User: My target is a thioredoxin family protein from Actinomycetota: MSTQVTIQYFDGCPSWTLALENLEAAAREVGVQLEVTEQLVETSEDAERLGFVGSPTILLGGTDPFAPSEPRPALACRLFETPRGPSGSPTVAQLVTALRSAQSTPSG

My starting design is a 73-residue minibinder: LTEEELLYYFAEQALRYGRVYLEDMREIAREEGITLREAQRYWQEAQRLMQQDPQRFRRLRRRYRRLFRRRLA

Predicted structure:
């Protein structure tokens, strides 16, 4: 029950640490272990190569569960829609849903 | 722009586009004669405002709109 996670971030947007905290809380609630890789995105060229749409990007098994409908790569700070309004990170509840969906995918 | 106006500007950009681009922060820094790090700090404060005190943010938007109408008229 190990889920591979990549957190892509850009240094000018500190919300990725909140996203990691929320993700770890969600993983405890779901009962899964995370294998977390932190990936710094420094340039627009790196953003294009990686398909990075903004900081933070949370990839569960290589897939962004919060992907925008127009995934345009950019060095940018993301805003996530949550029930409490816009936030620099998904909520713990949103991440629980994403982790559960990722576990139902036959990838391994 | 004043400190309050910069907070409003970044918050409005984020709500309008769903993201705040590094190039927008650089442009504001150049135009306002501040460092990029100072511009990033204003964006961080704008994020805190939108997340933690949405009523205060709504009051800020109303106040800032009035100031703009006076200057544009």
């Amino acid at each position: 029950m190990s889920t591979q996670v990549t957190i892509q971030y850009f240094d000018g947007c500190p919300s990725w640490t909140l996203a990691l905290e929320n993700l770890e809380a969600a993983a405890r609630e779901v009962g899964v272990q995370l294998e977390v890789t932190e990936q710094l995105v420094e340039t627009s060229e790196d953003a294009e190569r990686l398909g990075f749409v903004g900081s933070p990007t949370i990839l569960l098994g290589g897939t962004d569960p919060f992907a925008p409908s127009e995934p345009r790569p950019a060095l940018a700070c993301r805003l996530f829609e949550t029930p409490r309004g816009p936030s620099g990170s998904p909520t713990v509840a949103q991440l629980v849903t994403a982790l559960r969906s990722a576990q139902s995918t036959p990838s391994g | 722009l004043t400190e309050e106006e910069l907070l409003y500007y970044f918050a409005e950009q984020a709500l309008r586009y769903g993201r705040v681009y590094l190039e927008d922060m650089r442009e504001i820094a150049r135009e306002e004669g501040i460092t990029l790090r100072e511009a990033q700090r204003y964006w961080q404060e704008a994020q805190r405002l939108m997340q933690q005190d949405p009523q205060r943010f709504r009051r800020l938007r109303r106040r800032y709109r009035r100031l703009f109408r006076r200057r544009l008229a």

How does it sit on the target?

Expert: All structures and binding outcomes here are computed predictions, not measurements. The binder lays a short strand along the target, with its G18, V20 and L22 making backbone hydrogen bonds to target L79, C77 and L75, respectively. Binder R19 hydrogen-bonds to the backbone of target V53 and R72. The binder's first helix rests against target L79 and P86, while its third meets target P14, S15, C77, L79 and S87.

User: After Q55R, how well is the binder expected to bind?

Expert: Binder Q55, in the fourth helix, has no stable contact with the target, and the mutant probably binds about as well as before. Arginine finds no partner either, which may be why the added charge matters little. The starting design remains the baseline.

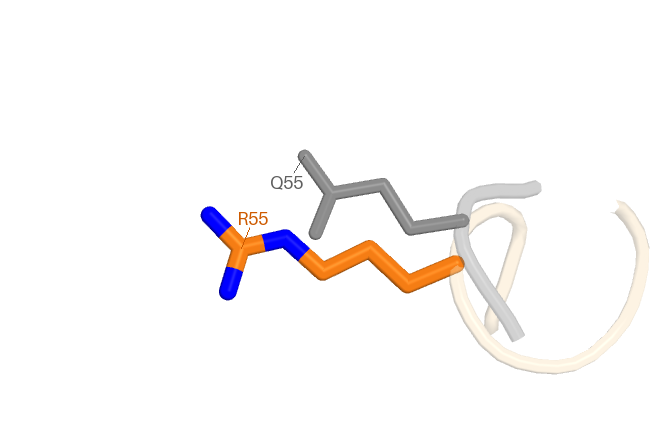
Q55R, with the old side chain gray and the new one orange; target residues, blue in close-ups, are too distant to appear here. In every panel, a dashed line is a polar contact in that particular model; only those that persist from model to model count as bonds in the text.

User: I only have budget for mutants predicted to improve binding. Does V20H qualify?

Expert: Binder V20 pairs its backbone with target C77. The mutant doesn't qualify; predicted binding goes down. No reliable pose emerges, so I can only infer that a larger, more polar ring fits poorly where the strands meet.

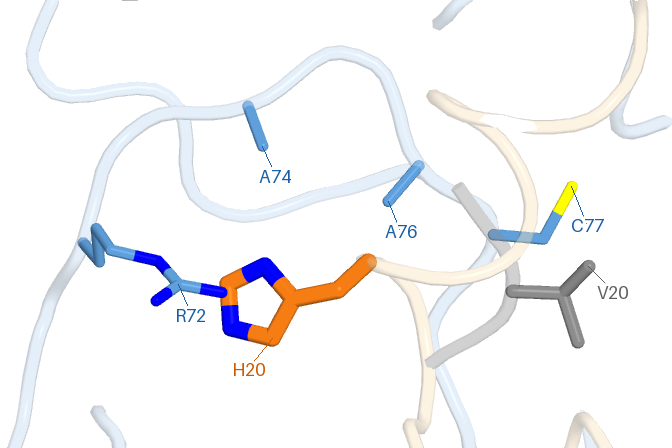
V20H laid onto the earlier design's pose, with target R72, A74, A76 and C77.

User: Were the binder to carry L22G, how would it fare?

Expert: Binder L22, at the start of the second helix, nestles against target F10 and L75 and shares a backbone hydrogen bond with the latter. The mutant likely fares worse than the baseline. Its placement is uncertain, but glycine removes the hydrophobic side chain and may loosen the backbone at the end of the strand pairing.

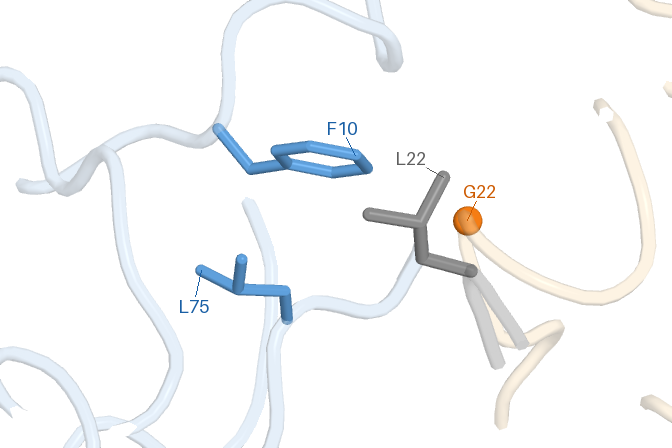
L22G beside target F10 and L75.

User: What is the binding prediction after Q47L?

Expert: Binder Q47, in the third helix, hydrogen-bonds to target S15. Binding is probably better than before. Leucine gives up that bond and settles against target S87 and G88, while binder L15 gains contact with target L79, and binder M50 with target P86. Closer packing around this loop plausibly outweighs a polar bond that competes with water. Q47L joins the baseline.

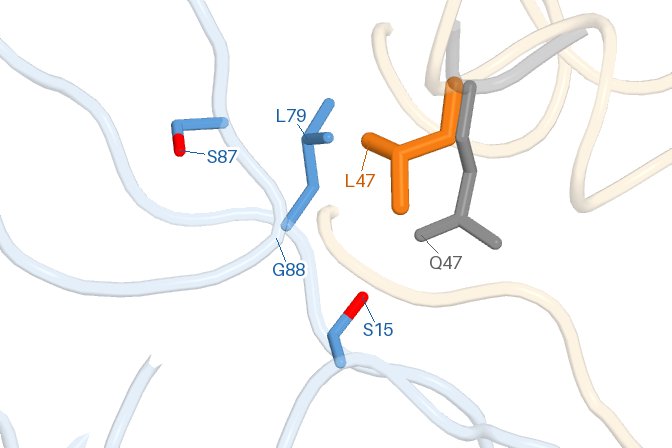
Q47L with target S15, L79, S87 and G88.

User: Does L47D earn a place in my budget?

Expert: It replaces the binder leucine lying against target S87 and G88. It doesn't earn one; predicted binding drops. There is no trustworthy pose to inspect, though burying a charge where leucine sits would presumably be costly.

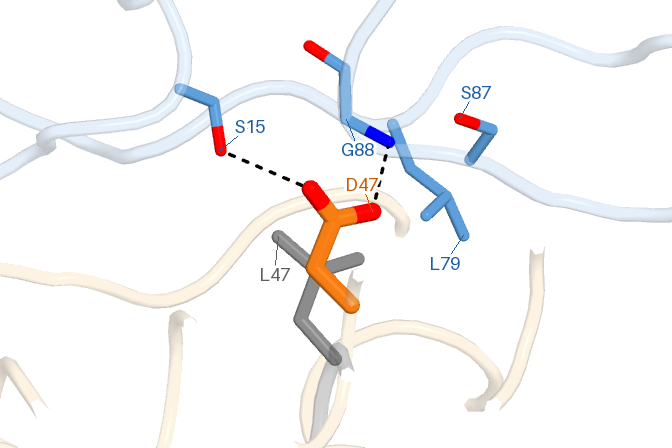
L47D with target S15, L79, S87 and G88.

User: How would A14W compare with the baseline?

Expert: Binder A14, in the first helix, touches target L79. The mutant is likely worse. Tryptophan reaches target L79 and P86, but binder L15 loses both, and binder R19 loses target R78. The large ring seems to crowd out a neighbor that already covers this patch.

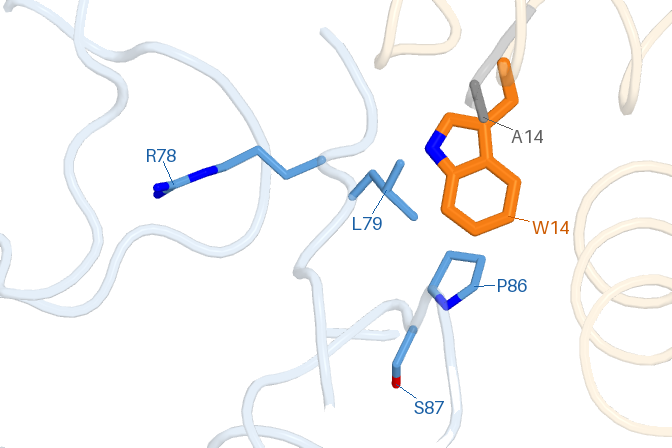
A14W near target R78, L79, P86 and S87.

User: How well should it bind after R19K?

Expert: Binder R19, on the strand, bonds to the backbone of target V53 and R72 and lies against target A76 and R78. The mutant probably binds less well. Lysine keeps only V53 and A76 of those partners. Binder Q40 and W43 gain target G12 and L79, respectively, while binder L15 and L47 lose target L79 and G88. Arginine's branched tip can apparently bridge separate backbone sites in a way that lysine's amine cannot, despite the same charge.

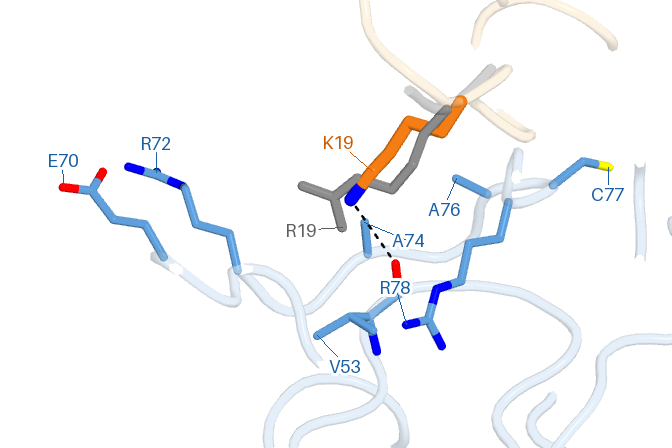
R19K among target V53, R72, A76 and R78.

User: Would E32Q qualify as a predicted improvement?

Expert: Binder E32, in the second helix, has no lasting target contact. It wouldn't qualify; expected binding is flat. Glutamine also stays off the interface, so this charge seems dispensable. The baseline keeps E32.

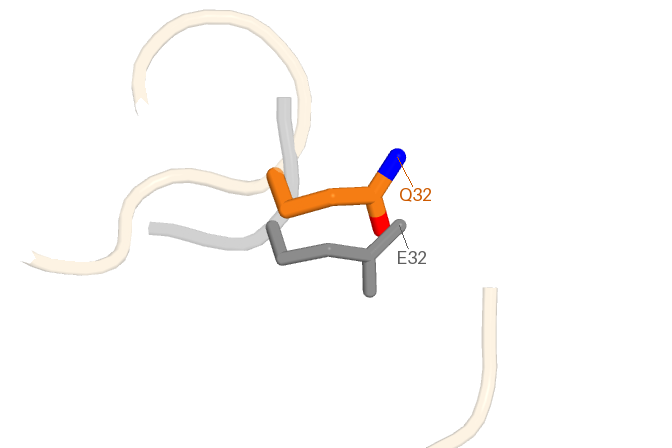
E32Q, with no target residue near enough to draw.

User: Suppose the binder carried L22V. How would it do?

Expert: Binder L22 still covers target F10 and L75 and bonds to the latter's backbone. The mutant is likely better than the baseline. Valine preserves all of this, though binder R19 loses target R78 and binder Y21 loses target A76. The contacts don't explain the gain. Given the glycine result, the site may prefer a compact hydrophobic side chain to none at all. L22V is carried forward with Q47L.

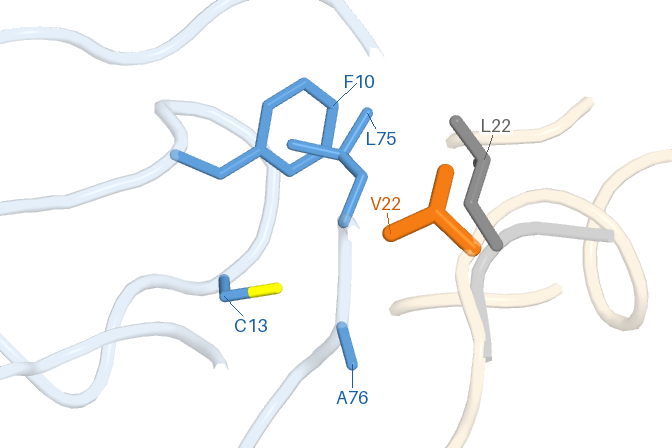
L22V beside target F10, C13, L75 and A76.

User: After Y21P+Q40F, what binding should I expect?

Expert: Binder Y21, on the strand, touches target A74, and binder Q40, in the third helix, touches target G12. Binding is probably weaker than before. Proline only grazes target L75 and A76, while phenylalanine meets target F10, G12, C13 and C77. Binder W43 gains target L79 as binder L15 loses it, and binder L47 leaves target S87 and G88. Proline may distort the strand, but this mutant cannot separate the two changes.

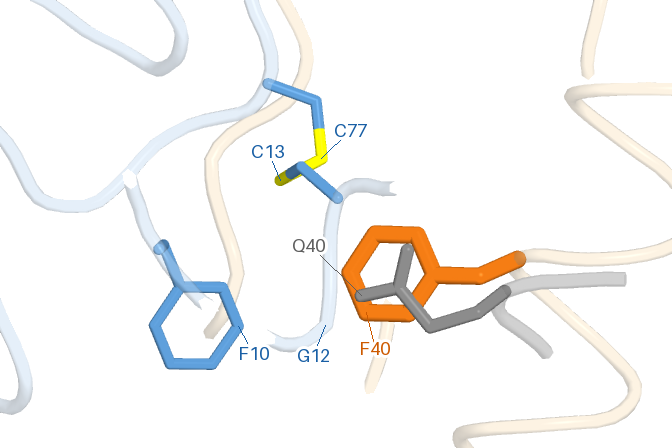
Q40F from Y21P+Q40F, with target F10, G12, C13 and C77.

User: Is L67Q worth my budget?

Expert: Binder L67, in the fourth helix, makes no consistent contact with the target. The mutant qualifies; predicted binding goes up. Glutamine makes none either, so the contacts offer no explanation, although a polar residue might suit that part of the binder's own fold. L67Q enters the baseline.

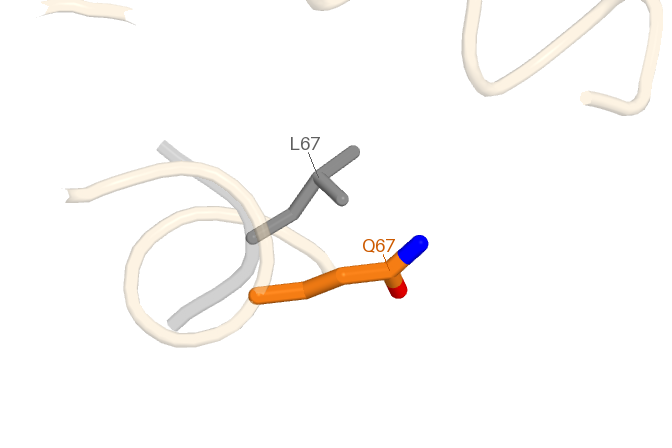
L67Q, with no target residue within drawing range.

User: How would Q40F fare by itself?

Expert: Binder Q40 rests on target G12. The mutant is likely far worse than the baseline. Phenylalanine touches target F10, G12 and C77, and binder W43 gains target L79, so lost contacts don't account for the drop. Perhaps a rigid ring fits awkwardly where flexible, polar glutamine can adapt.

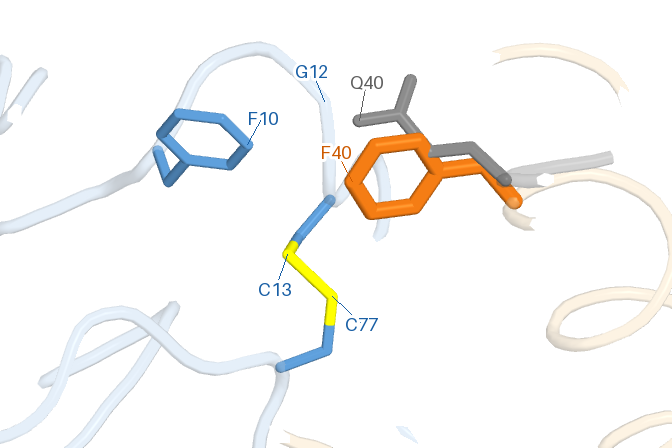
Q40F near target F10, G12, C13 and C77.

User: How well is it predicted to bind after R19S?

Expert: Binder R19 bridges the backbone of target V53 and R72 and leans on target A76. The mutant probably binds far less well. Serine merely brushes target V53 and A76 through L79, and appears too short to make either hydrogen bond. New contacts from binder Y21 to target A76 and binder W43 to target L79 don't compensate.

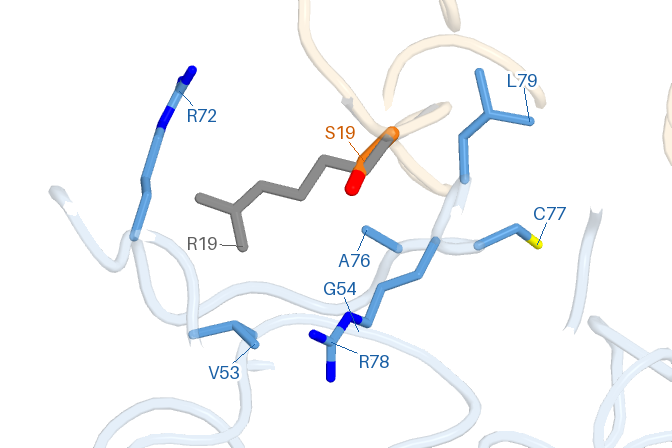
R19S among target V53, R72, A76, C77, R78 and L79.

User: Does A14G+M50L make the cut?

Expert: Binder A14 touches target L79, and binder M50, in the third helix, touches target L79 and P86. The pair makes the cut; computed binding rises. Both new residues only skim those same partners, and binder R19 regains target R78. Trimming here might let the rest of the interface settle, consistent with the setback from A14W, but neither change can take the credit alone. Both join the baseline.

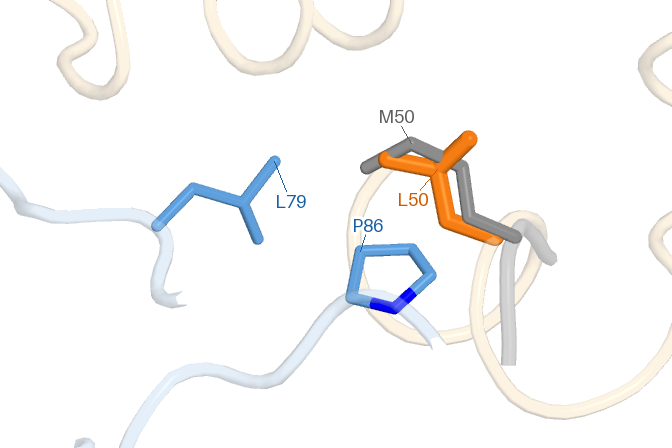
M50L from A14G+M50L, with target L79 and P86.

User: Were this baseline to carry Q40F, how would it compare?

Expert: Binder Q40 again starts against target G12. The mutant is likely worse. The ring contacts target F10, G12, C13 and C77. Binder L50 and Q51 pick up target P86 and S87, respectively, while binder R19 loses target R78. Phenylalanine seems ill suited here in each background, even though it touches more of the target.

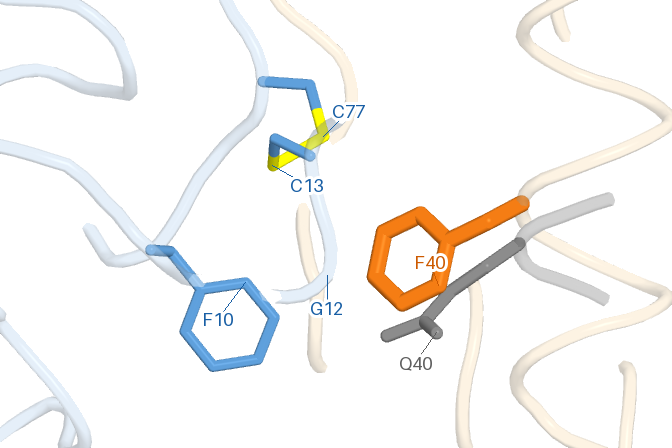
Q40F beside target F10, G12, C13 and C77.

User: What happens to predicted binding after V20I?

Expert: Binder V20 makes the backbone hydrogen bond to target C77. The mutant probably binds much less well. Isoleucine keeps the bond and adds packing against that cysteine. Binder R19 loses target R78, binder L47 shifts from target S87 to G88, and binder L50 gains target P86. Together with V20H, this suggests little room for anything larger than valine, though the contacts hardly explain so large a drop.

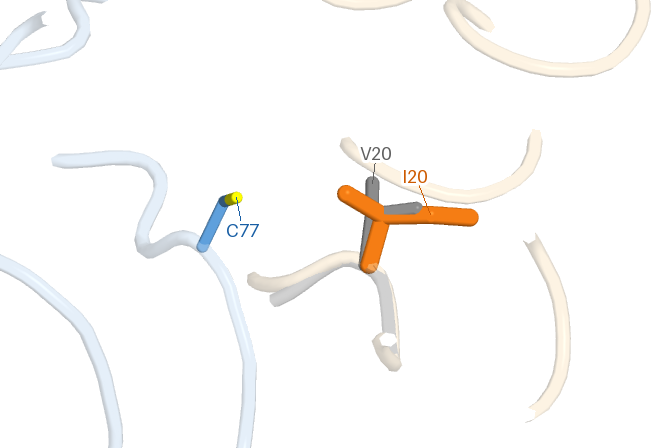
V20I next to target C77.

User: Which design comes out best overall?

Expert: The one carrying A14G+L22V+Q47L+M50L+L67Q, which has a confidently modelled interface and is predicted to bind far better than the start: LTEEELLYYFAEQGLRYGRVYVEDMREIAREEGITLREAQRYWQEALRLLQQDPQRFRRLRRRYRRQFRRRLA

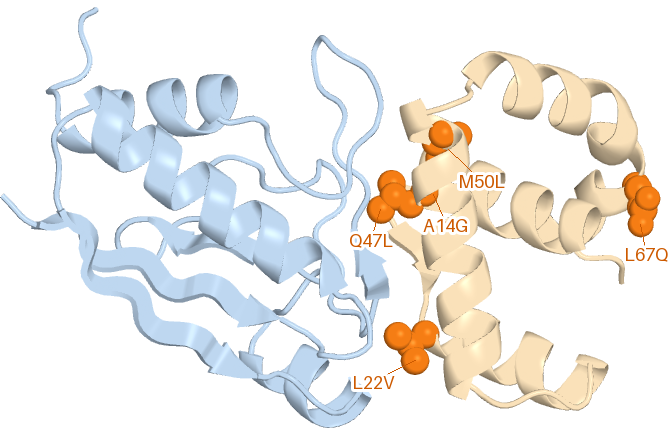
The whole final complex, with the target pale blue, the binder pale orange and side chains that differ from the start as orange spheres.

User: What does this target want from a binder?

Expert: The predictions favor a short strand whose backbone, at binder positions 18, 20 and 22, pairs with target L79, C77 and L75. Along it, they favor arginine at 19 to reach the backbone of target V53 and R72, despite the latter's nearby positive charge. They prefer valine at binder position 20, and a compact hydrophobic residue such as valine at 22 against target F10 and L75.

On the helices, they favor leucine at binder position 47 beside target S87, and glutamine over phenylalanine at 40 beside target G12. Binder L15 and W43 cover target L79, binder Y21 lies on target A74 and A76, and binder Q44 meets target P14, though no single change tests those four. Binder G14 and L50 are favored as a pair, and binder Q67 helps without a steady target contact.

The modelled outcomes argue against extra bulk at binder positions 14 and 20, lysine or serine at 19, glycine at 22, phenylalanine at 40 and aspartate at 47. Proline at 21 is suspect, but is never tried alone.